The binder covers a mostly helical surface of the HTH-type transcriptional activator RhaR from Flavobacteriales, where a hydrophobic patch lies among charged and polar side chains and exposed loop backbone.

Target sequence: MKIVYIKNMVCHRCVLVLDQILTSLQFPNYSTELGKVIFEEVPSSEDLENLGKELKKVGFELLTAKEDAIIERVKTSLIKKVNDLSNTMDLNLSDFLQKETSINYQSLSKLFSSVEGKTIERYFITLKVEKVKELIKYDKLNISEISYELGYSSPQHLAKQFKQITGMTTSEFKKNGIRTKLDNI

Starting minibinder, 67 residues: MKTPKQKQAEAMLAFARKHGGSELNDRIDEFERRFREVFENGDDDDDDDDDFLDDLEDFVDIHFFAR

Computed backbone of the complex, before any changes:
């Protein structure tokens, strides 16, 4: 069984196009999902090359093992950064990732967007918001302190991002967490 | 006549272009194209203005002001 990932494949219609290509190339025993195809038997190098050529005609590309490793490195580096901002506080996002990967940020940004369907900046913001939830839950810091700890330009900016990402205010989230604790007593 | 939102966007784009390294050029180019679509090409949707400003503010913060 072999899983092959595909870049730029972000819609339901894309899955239908992929299936048409695989059928036309006479691939046996596969299933398709958004962004990937699952082969029961490992395709030959020639078959994968032909698939890659047909995918390019419709704006898709096969994700290489090297590209997949780069994406995973970006994600793990950003998780590390969010959890230990004091050790990385002198580096902005682009400098930090270029240091961690040895790859130009422009190239990282293009690759990440094509695979994940969102920007590196948006992904990092999501991670920061998850950390905000954790810090609110532990109730050790107020919102202004959390904002400073996570490198937000202001508490107002944190509040805006939090609502955009979660659909609720920090106050609503704190209240829900407090109710959950009381219910468990 | 430029609105306050248009002036704010211009200031942020000018800041990003002045202080950003070449590695941010493609992203800044994308924001400049979106700026023209929102403010200069007559595609006036108030929701587009706010979404654009939110995205641009986040981009500037994360690359220039956040730790």
């Amino acid at each position: 069984m072999k899983i092959v990932y595909i870049k730029n494949m972000v819609c339901h219609r894309c899955v239908l196009v992929l299936d048409q290509i695989l059928t036309s190339l006479q691939f046996p025993n596969y299933s398709t999902e958004l962004g990937k195809v699952i082969f029961e038997e490992v395709p030959s190098s020639e078959d994968l090359e032909n698939l890659g050529k047909e995918l390019k005609k419709v704006g898709f590309e096969l994700l290489t093992a090297k590209e997949d490793a780069i994406i995973e490195r970006v994600k793990t580096s950003l998780i590390k950064k969010v959890n230990d901002l004091s050790n990385t506080m002198d580096l902005n996002l682009s400098d930090f990732l270029q240091k961690e990967t040895s790859i130009n940020y422009q190239s990282l940004s293009k690759l990440f967007s094509s695979v994940e369907g969102k920007t590196i900046e948006r992904y990092f913001i999501t991670l920061k918001v998850e950390k905000v939830k954790e810090l609110i839950k532990y109730d050790k810091l107020n919102i202004s302190e959390i904002s400073y700890e996570l490198g937000y330009s202001s508490p107002q900016h944190l509040a805006k991002q939090f609502k955009q990402i979660t659909g609720m205010t920090t106050s609503e989230f704190k209240k829900n967490g407090i109710r959950t604790k009381l219910d468990n007593i | 006549m430029k609105t306050p939102k248009q002036k704010q966007a211009e200031a942020m784009l000018a800041f990003a272009r002045k202080h950003g390294g070449s590695e941010l050029n493609d992203r800044i180019d994308e924001f400049e194209r979106r700026f023209r679509e929102v403010f200069e090409n007559g595609d006036d949707d108030d929701d587009d203005d706010d979404d654009f400003l939110d995205d641009l503010e986040d981009f500037v913060d994360i690359h220039f002001f956040a730790r």

All structures and outcomes here are computed predictions, not laboratory measurements. Mutations always refer to the binder, whose helix 2, helix 3 and C-terminal loop meet the target. Each trial starts from the best design so far, and only an improvement is carried forward.

## Trial 1

We begin with p.Leu24Ile and p.Asp61Asn. Binder Leu24 rests against target Tyr105, while Asp61 hydrogen-bonds to target Ser153 and touches His157. The variant is predicted to engage the target less strongly than the best design so far.

Ile24 and Asn61 keep the packing, but the bonds to target Ser153 disappear. The lost charge or a β-branched residue in helix 2 may be responsible.

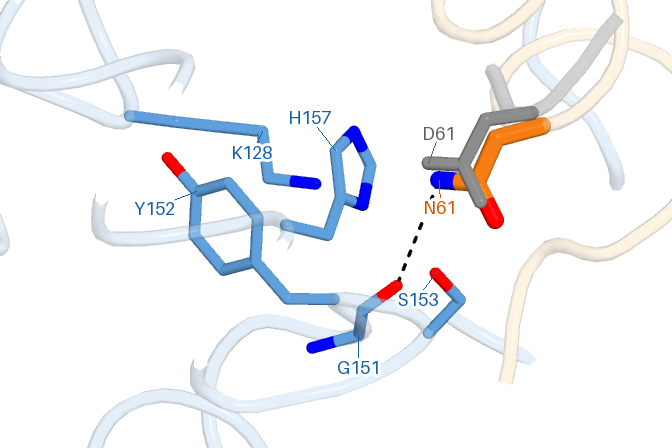
Binder p.Asp61Asn near target Ser153 and His157, with the old side chain gray, the new one orange and target residues blue. Throughout, dashed lines are the polar contacts of just the one model drawn; the discussion ignores those that don't recur across predictions.

## Trial 2

Next come p.Glu23Trp and p.Asp58Gln. Binder Glu23 touches target Tyr105, close to the like-charged Asp95; binder Asp58 contacts target Ile125 and hydrogen-bonds to His157 and Gln161. In predicted binding, the pair makes the binder inferior.

Trp23 bonds to target Ser94 and lies against Gln98 and Tyr105, while binder Gln58 redirects its hydrogen bonding to target Gln164. These plausible contacts do not explain the decline.

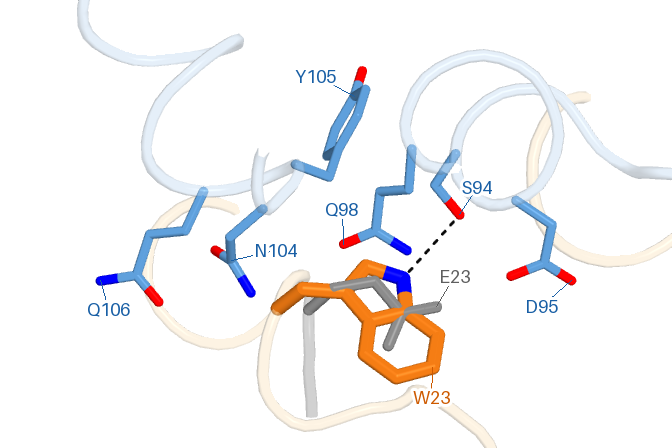
Binder p.Glu23Trp beside target Ser94, Asp95, Gln98 and Tyr105.

## Trial 3

Consider p.Glu57Lys with p.His63Lys. Glu57 forms a salt bridge with target Lys160, and binder His63 nestles among target Leu93, Tyr105 and Glu121, hydrogen-bonding to the last. At a glance, the pair seems to hurt predicted binding badly.

The variant cannot be placed reliably, so its contacts are unknown. Lys57 may repel target Lys160, and lysine probably cannot reproduce the histidine ring's fit.

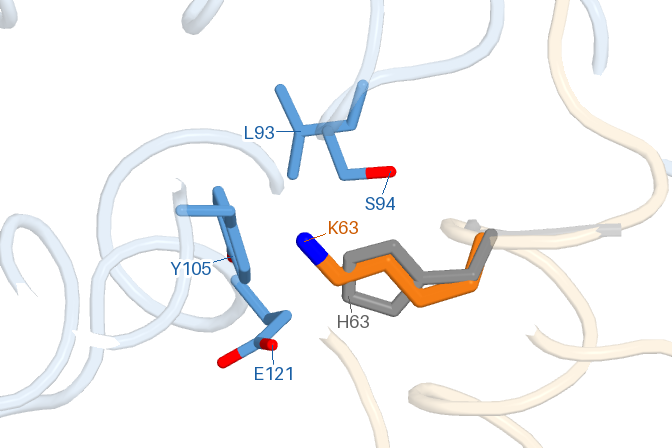
Binder p.His63Lys, overlaid on the earlier pose, among target Leu93, Tyr105 and Glu121.

## Trial 4

This trial combines p.Glu23Ile, p.Asp58Thr and p.Arg67Gln. Glu23 and Asp58 touch target Tyr105 and Ile125 respectively; the binder's terminal Arg67 contacts target Met89 and Gly151 and bonds to the backbone of Tyr148 and Glu149. The variant is expected to engage less strongly than the best design so far.

Ile23 adds contact with target Gln98, binder Thr58 keeps only packing, and Gln67 shifts to target Leu91, Phe124 and Lys128. Perhaps these do not repay the lost arginine contacts.

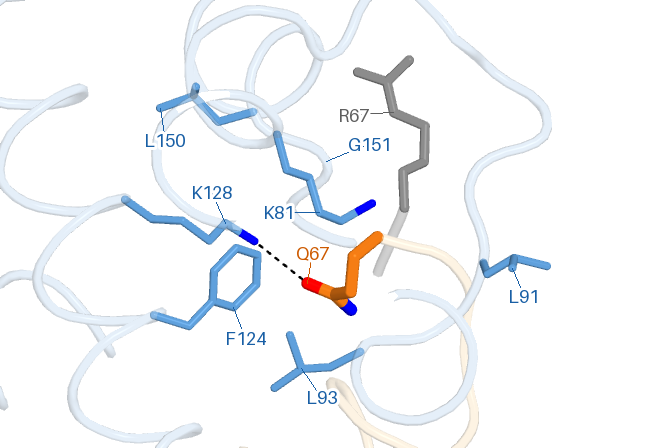
Binder p.Arg67Gln near target Leu91, Phe124 and Lys128.

## Trial 5

Now take p.Arg27Lys, p.Asp54Gln and p.Arg67Lys. Arg27 and Asp54 form salt bridges with target Glu121 and Lys160 respectively, and binder Arg67 holds target backbone. For binding, the set is predicted to make the binder far inferior.

No dependable complex emerges. Lysine preserves arginine's charge but not its flat, multi-donor head, which may matter, although neither arginine is tested alone.

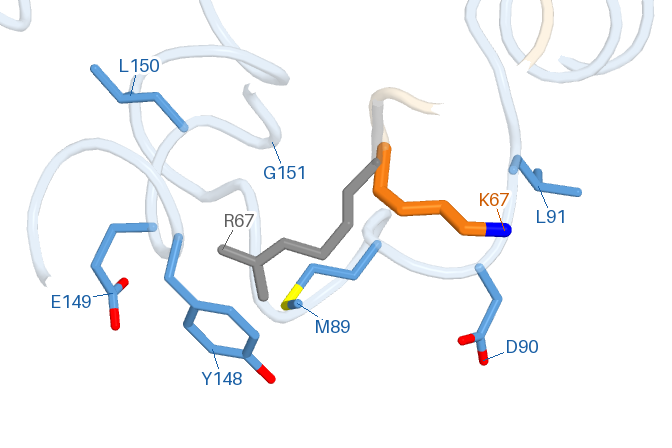
Binder p.Arg67Lys near target Met89, Tyr148 and Glu149.

## Trial 6

Here p.Asp26Lys accompanies p.Arg67His. Asp26 bonds to target Gln106 and pairs with Lys110, while binder Arg67 reaches target Tyr148 and Glu149. In brief, modelled binding seems to suffer greatly.

The binder's position becomes uncertain. A charge reversal facing target Lys110 could contribute, as could the shorter reach of binder His67.

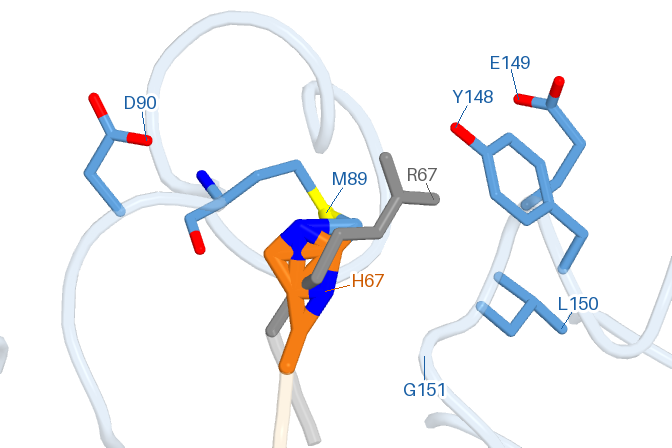
Binder p.Arg67His near target Tyr148, Glu149 and Gly151.

## Trial 7

The mutations are p.Ile62Phe, p.His63Lys and p.Arg67Trp. Ile62 sits on target Leu93, Glu121 and Phe124; binder His63 shares the first two, and Arg67 touches target Met89. The variant is computed to engage far less strongly than the best design so far.

Its contacts cannot be assigned. Bulky rings may crowd the site just as the histidine's interactions are removed.

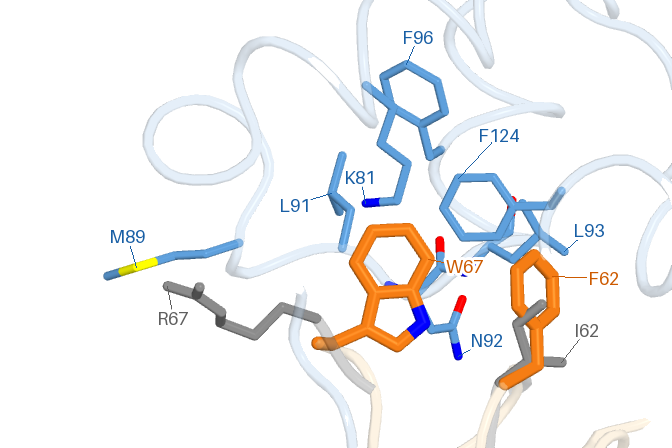
Binder p.Arg67Trp and p.Ile62Phe, overlaid on the earlier pose, near target Met89, Leu93 and Phe124.

## Trial 8

We turn to p.Glu23Met, p.Asp58Thr and p.Arg67Leu, replacing residues that touch target Tyr105, Ile125 and Glu149 respectively. In modelled binding, they leave the binder far inferior.

No trustworthy arrangement results. Thr58 also appears in trial 4, so the steeper fall presumably involves Met23 or Leu67, whose side chain cannot hydrogen-bond.

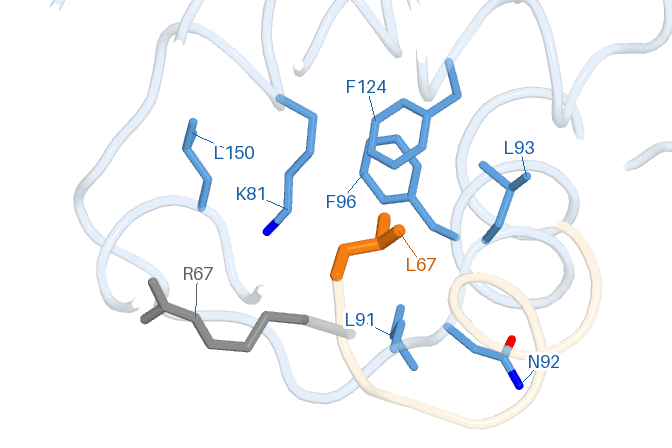
Binder p.Arg67Leu near target Leu91, Leu93 and Phe124.

## Trial 9

Helix 3 receives p.Asp58Trp, p.Phe59Arg and p.His63Met. Asp58 bonds to target His157 and Gln161, while binder Phe59 and His63 both press against target Glu121. The short reading is that predicted binding seems badly harmed.

The binding geometry is unresolved. Arginine might in principle pair with target Glu121, but losing both rings there, or adding tryptophan's bulk, may outweigh that.

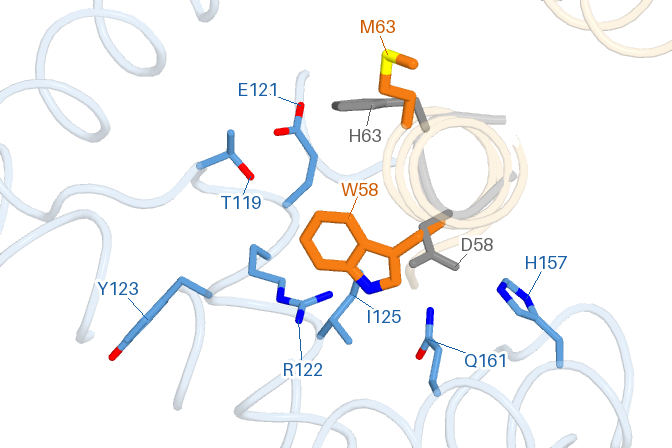
Binder p.Asp58Trp and p.His63Met, overlaid on the earlier pose, near target Glu121, Ile125 and His157.

## Trial 10

Next are p.Glu23Asp and p.Ala66Asn. Glu23 leans on target Tyr105, whereas binder Ala66 only grazes target Lys128 and Gly151. The variant is predicted to engage about as strongly as the best design so far, and is not kept.

Asp23 largely withdraws from the surface, and Asn66 meets target Asn92. A loss and a gain may cancel, or both may be unimportant.

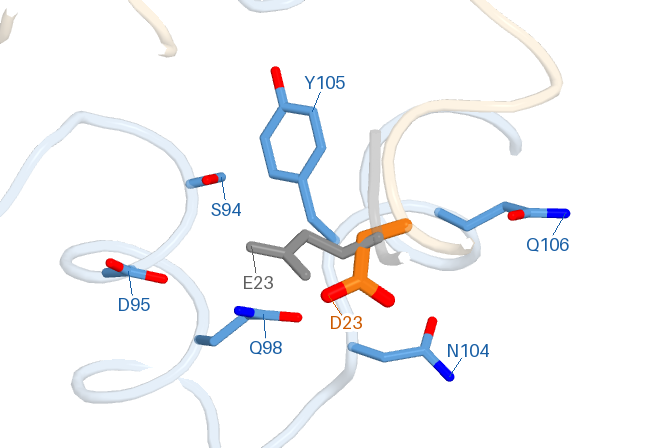
Binder p.Glu23Asp near target Asp95, Gln98 and Tyr105.

## Trial 11

Now p.Glu23Asp joins p.Leu24Asn and p.Asp61Ile. Glu23 and Leu24 lie against target Tyr105, and binder Asp61 bonds to target Ser153. In expected binding, the binder becomes far inferior.

It finds no convincing placement. Since Asp23 is tolerated in trial 10, the likelier causes are lost hydrophobicity at position 24 or lost polarity at 61.

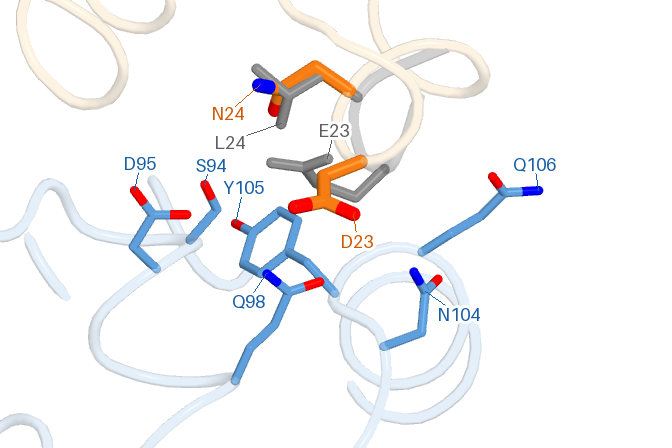
Binder p.Glu23Asp and p.Leu24Asn, overlaid on the earlier pose, near target Tyr105 and Gln106.

## Trial 12

Consider p.Phe59Arg, p.Asp61Tyr and p.Ile62Val. The original residues contact target Glu121, Ser153 and the Leu93–Phe124 patch respectively. On a quick pass, the set seems to hurt computed binding severely.

No reliable contacts can be read. Valine may underfill the patch, while the other mutations remove a packing ring and an acidic hydrogen-bond partner.

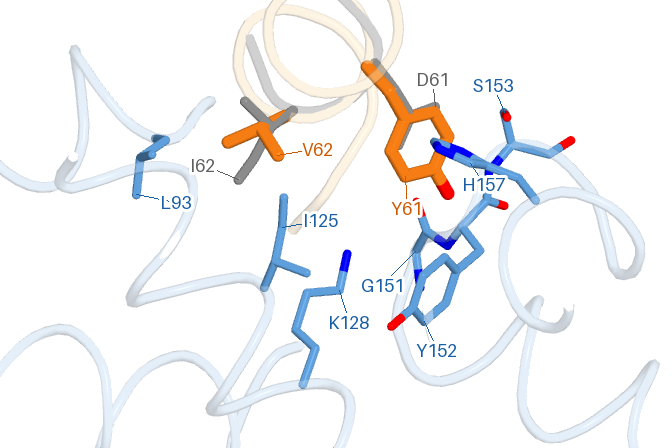
Binder p.Asp61Tyr and p.Ile62Val, overlaid on the earlier pose, near target Leu93, Ser153 and His157.

## Trial 13

The mutations p.Thr3Ser, p.Lys7Leu and p.Asp44Thr alter loop and helix 1 residues with no persistent target contact. The variant is modelled to engage about as strongly as the best design so far, still the starting sequence.

The replacements also stay off the interface, which probably explains the tie.

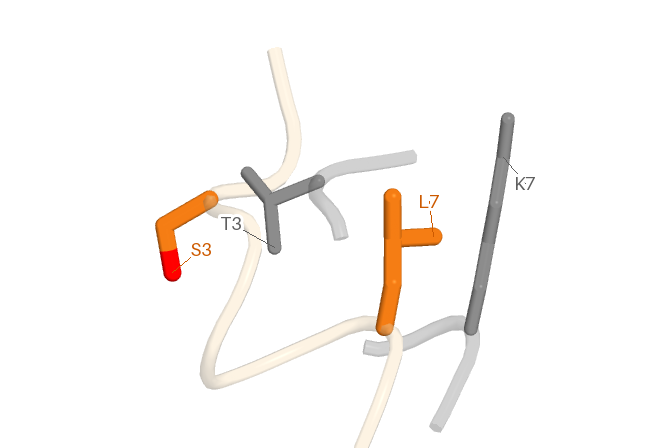
Binder p.Thr3Ser and p.Lys7Leu, with no target residue close enough to draw.

## Trial 14

Here we have p.Ser22Pro and p.Asp54Phe. Ser22 brushes target Gln106; binder Asp54 pairs with target Lys160 and bonds to Gln164. In predicted binding, the pair makes the binder superior, and both mutations are carried forward.

Pro22 remains marginal, Phe54 lies against target Lys160 and Gln164, and binder Arg67 trades target Met89 for a salt bridge with Asp90. Long polar side chains offer carbon surfaces that may suit a ring, though proline could also help by stiffening the start of helix 2.

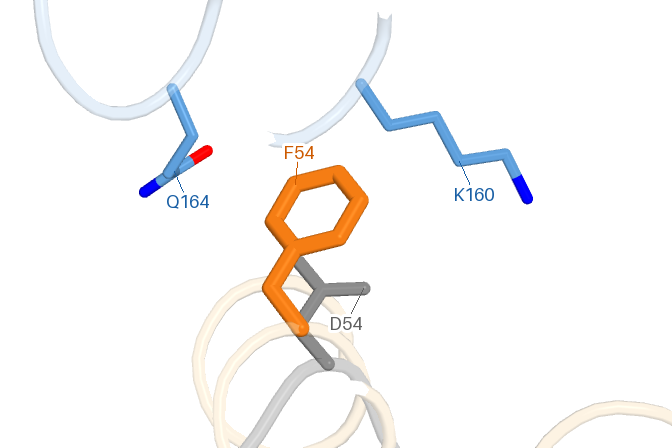
Binder p.Asp54Phe beside target Lys160 and Gln164.

## Trial 15

On this background come p.Arg27Gln and p.Arg67Lys. The two arginines form salt bridges with target Glu121 and Asp90 respectively. In short, predicted binding seems to fall sharply.

The complex is too uncertain to inspect. Glutamine cannot keep the first bridge, and lysine may again be an imperfect substitute for arginine.

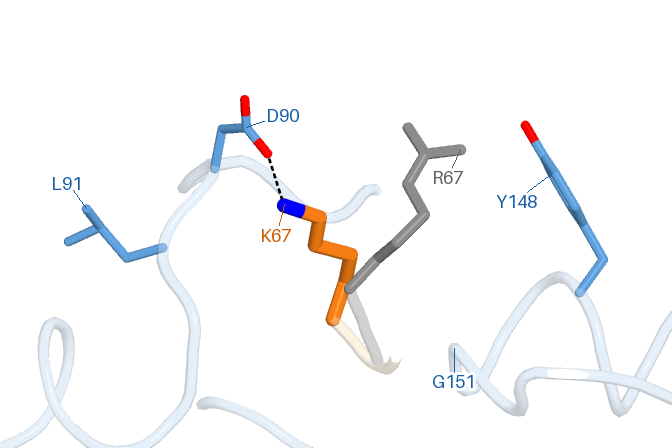
Binder p.Arg67Lys near target Asp90 and Gly151.

## Trial 16

This trial combines p.Asp58Ser, p.Ile62Leu and p.Ala66Asn. Asp58 bonds to target His157 and Gln161; binder Ile62 covers the hydrophobic patch, and Ala66 skims target Asn92 and Gly151. The variant is predicted to engage more strongly than the best design so far, and all three mutations are kept.

Leu62 retains the packing and adds a backbone-to-backbone hydrogen bond with target Leu93. Asn66 bonds to target Lys81 and the backbone of Met89 and Leu91. Binder Ser58 makes little contact, while Phe54 gains target Arg122, Gln161 and Ile165. Binder Asp61 loses contacts, and Arg67 its salt bridge. Since Asn66 brings no net gain in trial 10, the benefit may come from a joint reseating of the binder.

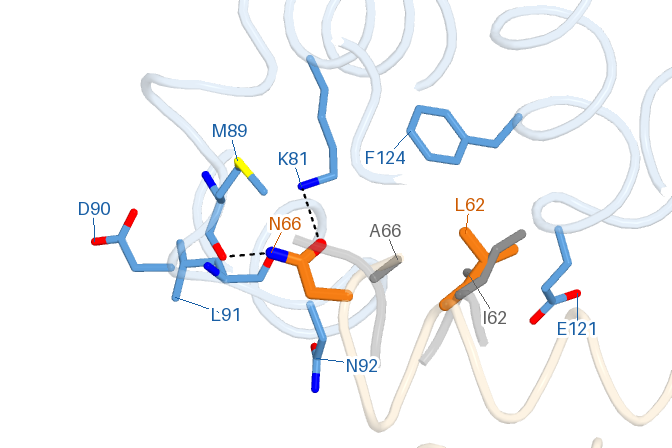
Binder p.Ile62Leu and p.Ala66Asn near target Lys81, Met89, Leu91 and Phe124.

## Trial 17

Now take p.Arg27Ala, p.His63Thr and p.Asn66Leu. Arg27 and His63 both engage target Glu121, the histidine also bonding to target Ser94, and binder Asn66 holds target Lys81 and loop backbone. In computed binding, the set makes the binder far inferior and is dropped.

No credible placement remains. Removing polar anchors from three parts of the binder at once is the likely cause.

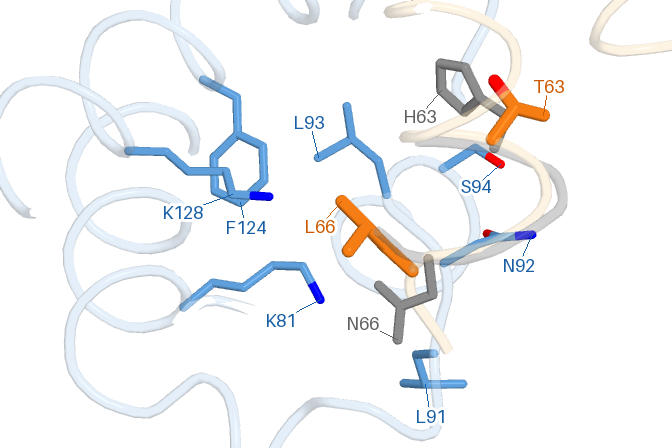
Binder p.His63Thr and p.Asn66Leu, overlaid on the earlier pose, near target Lys81, Asn92 and Ser94.

## The resulting design

The overall best comes from trial 16 and is predicted to bind far better than the start. It carries p.Ser22Pro, p.Asp54Phe, p.Asp58Ser, p.Ile62Leu and p.Ala66Asn.

Final sequence: MKTPKQKQAEAMLAFARKHGGPELNDRIDEFERRFREVFENGDDDDDDDDDFLFDLESFVDLHFFNR

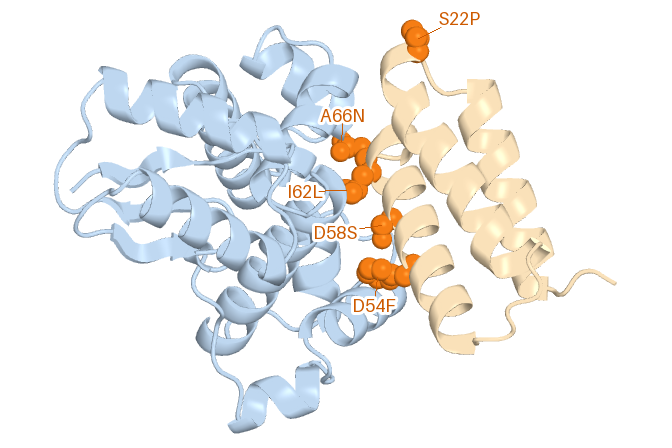
The whole final complex, with the target pale blue, the binder pale orange and side chains that differ from the start as orange spheres.

No mutation is tested alone, so preferences at single positions are inferences. The predictions favor leucine at binder position 62 over target Leu93, Phe124 and Ile125, and an aromatic ring at 54 against target Arg122, Gln161, Gln164 and Ile165. They favor histidine at 63, bonding to target Ser94 and Glu121, and asparagine at 66 for the target's loop backbone, alongside a small serine at 58 and proline at 22.

Around this centre, they favor keeping binder Leu24 and Phe59 for packing, Asp26 and Asp61 for hydrogen bonds, and Arg27 and Glu57 opposite target Glu121 and Lys160. They disfavor charge reversals at binder positions 26 and 57, and every tested combination that replaces Arg27, Asp61, His63 or Arg67, even with a chemically similar residue.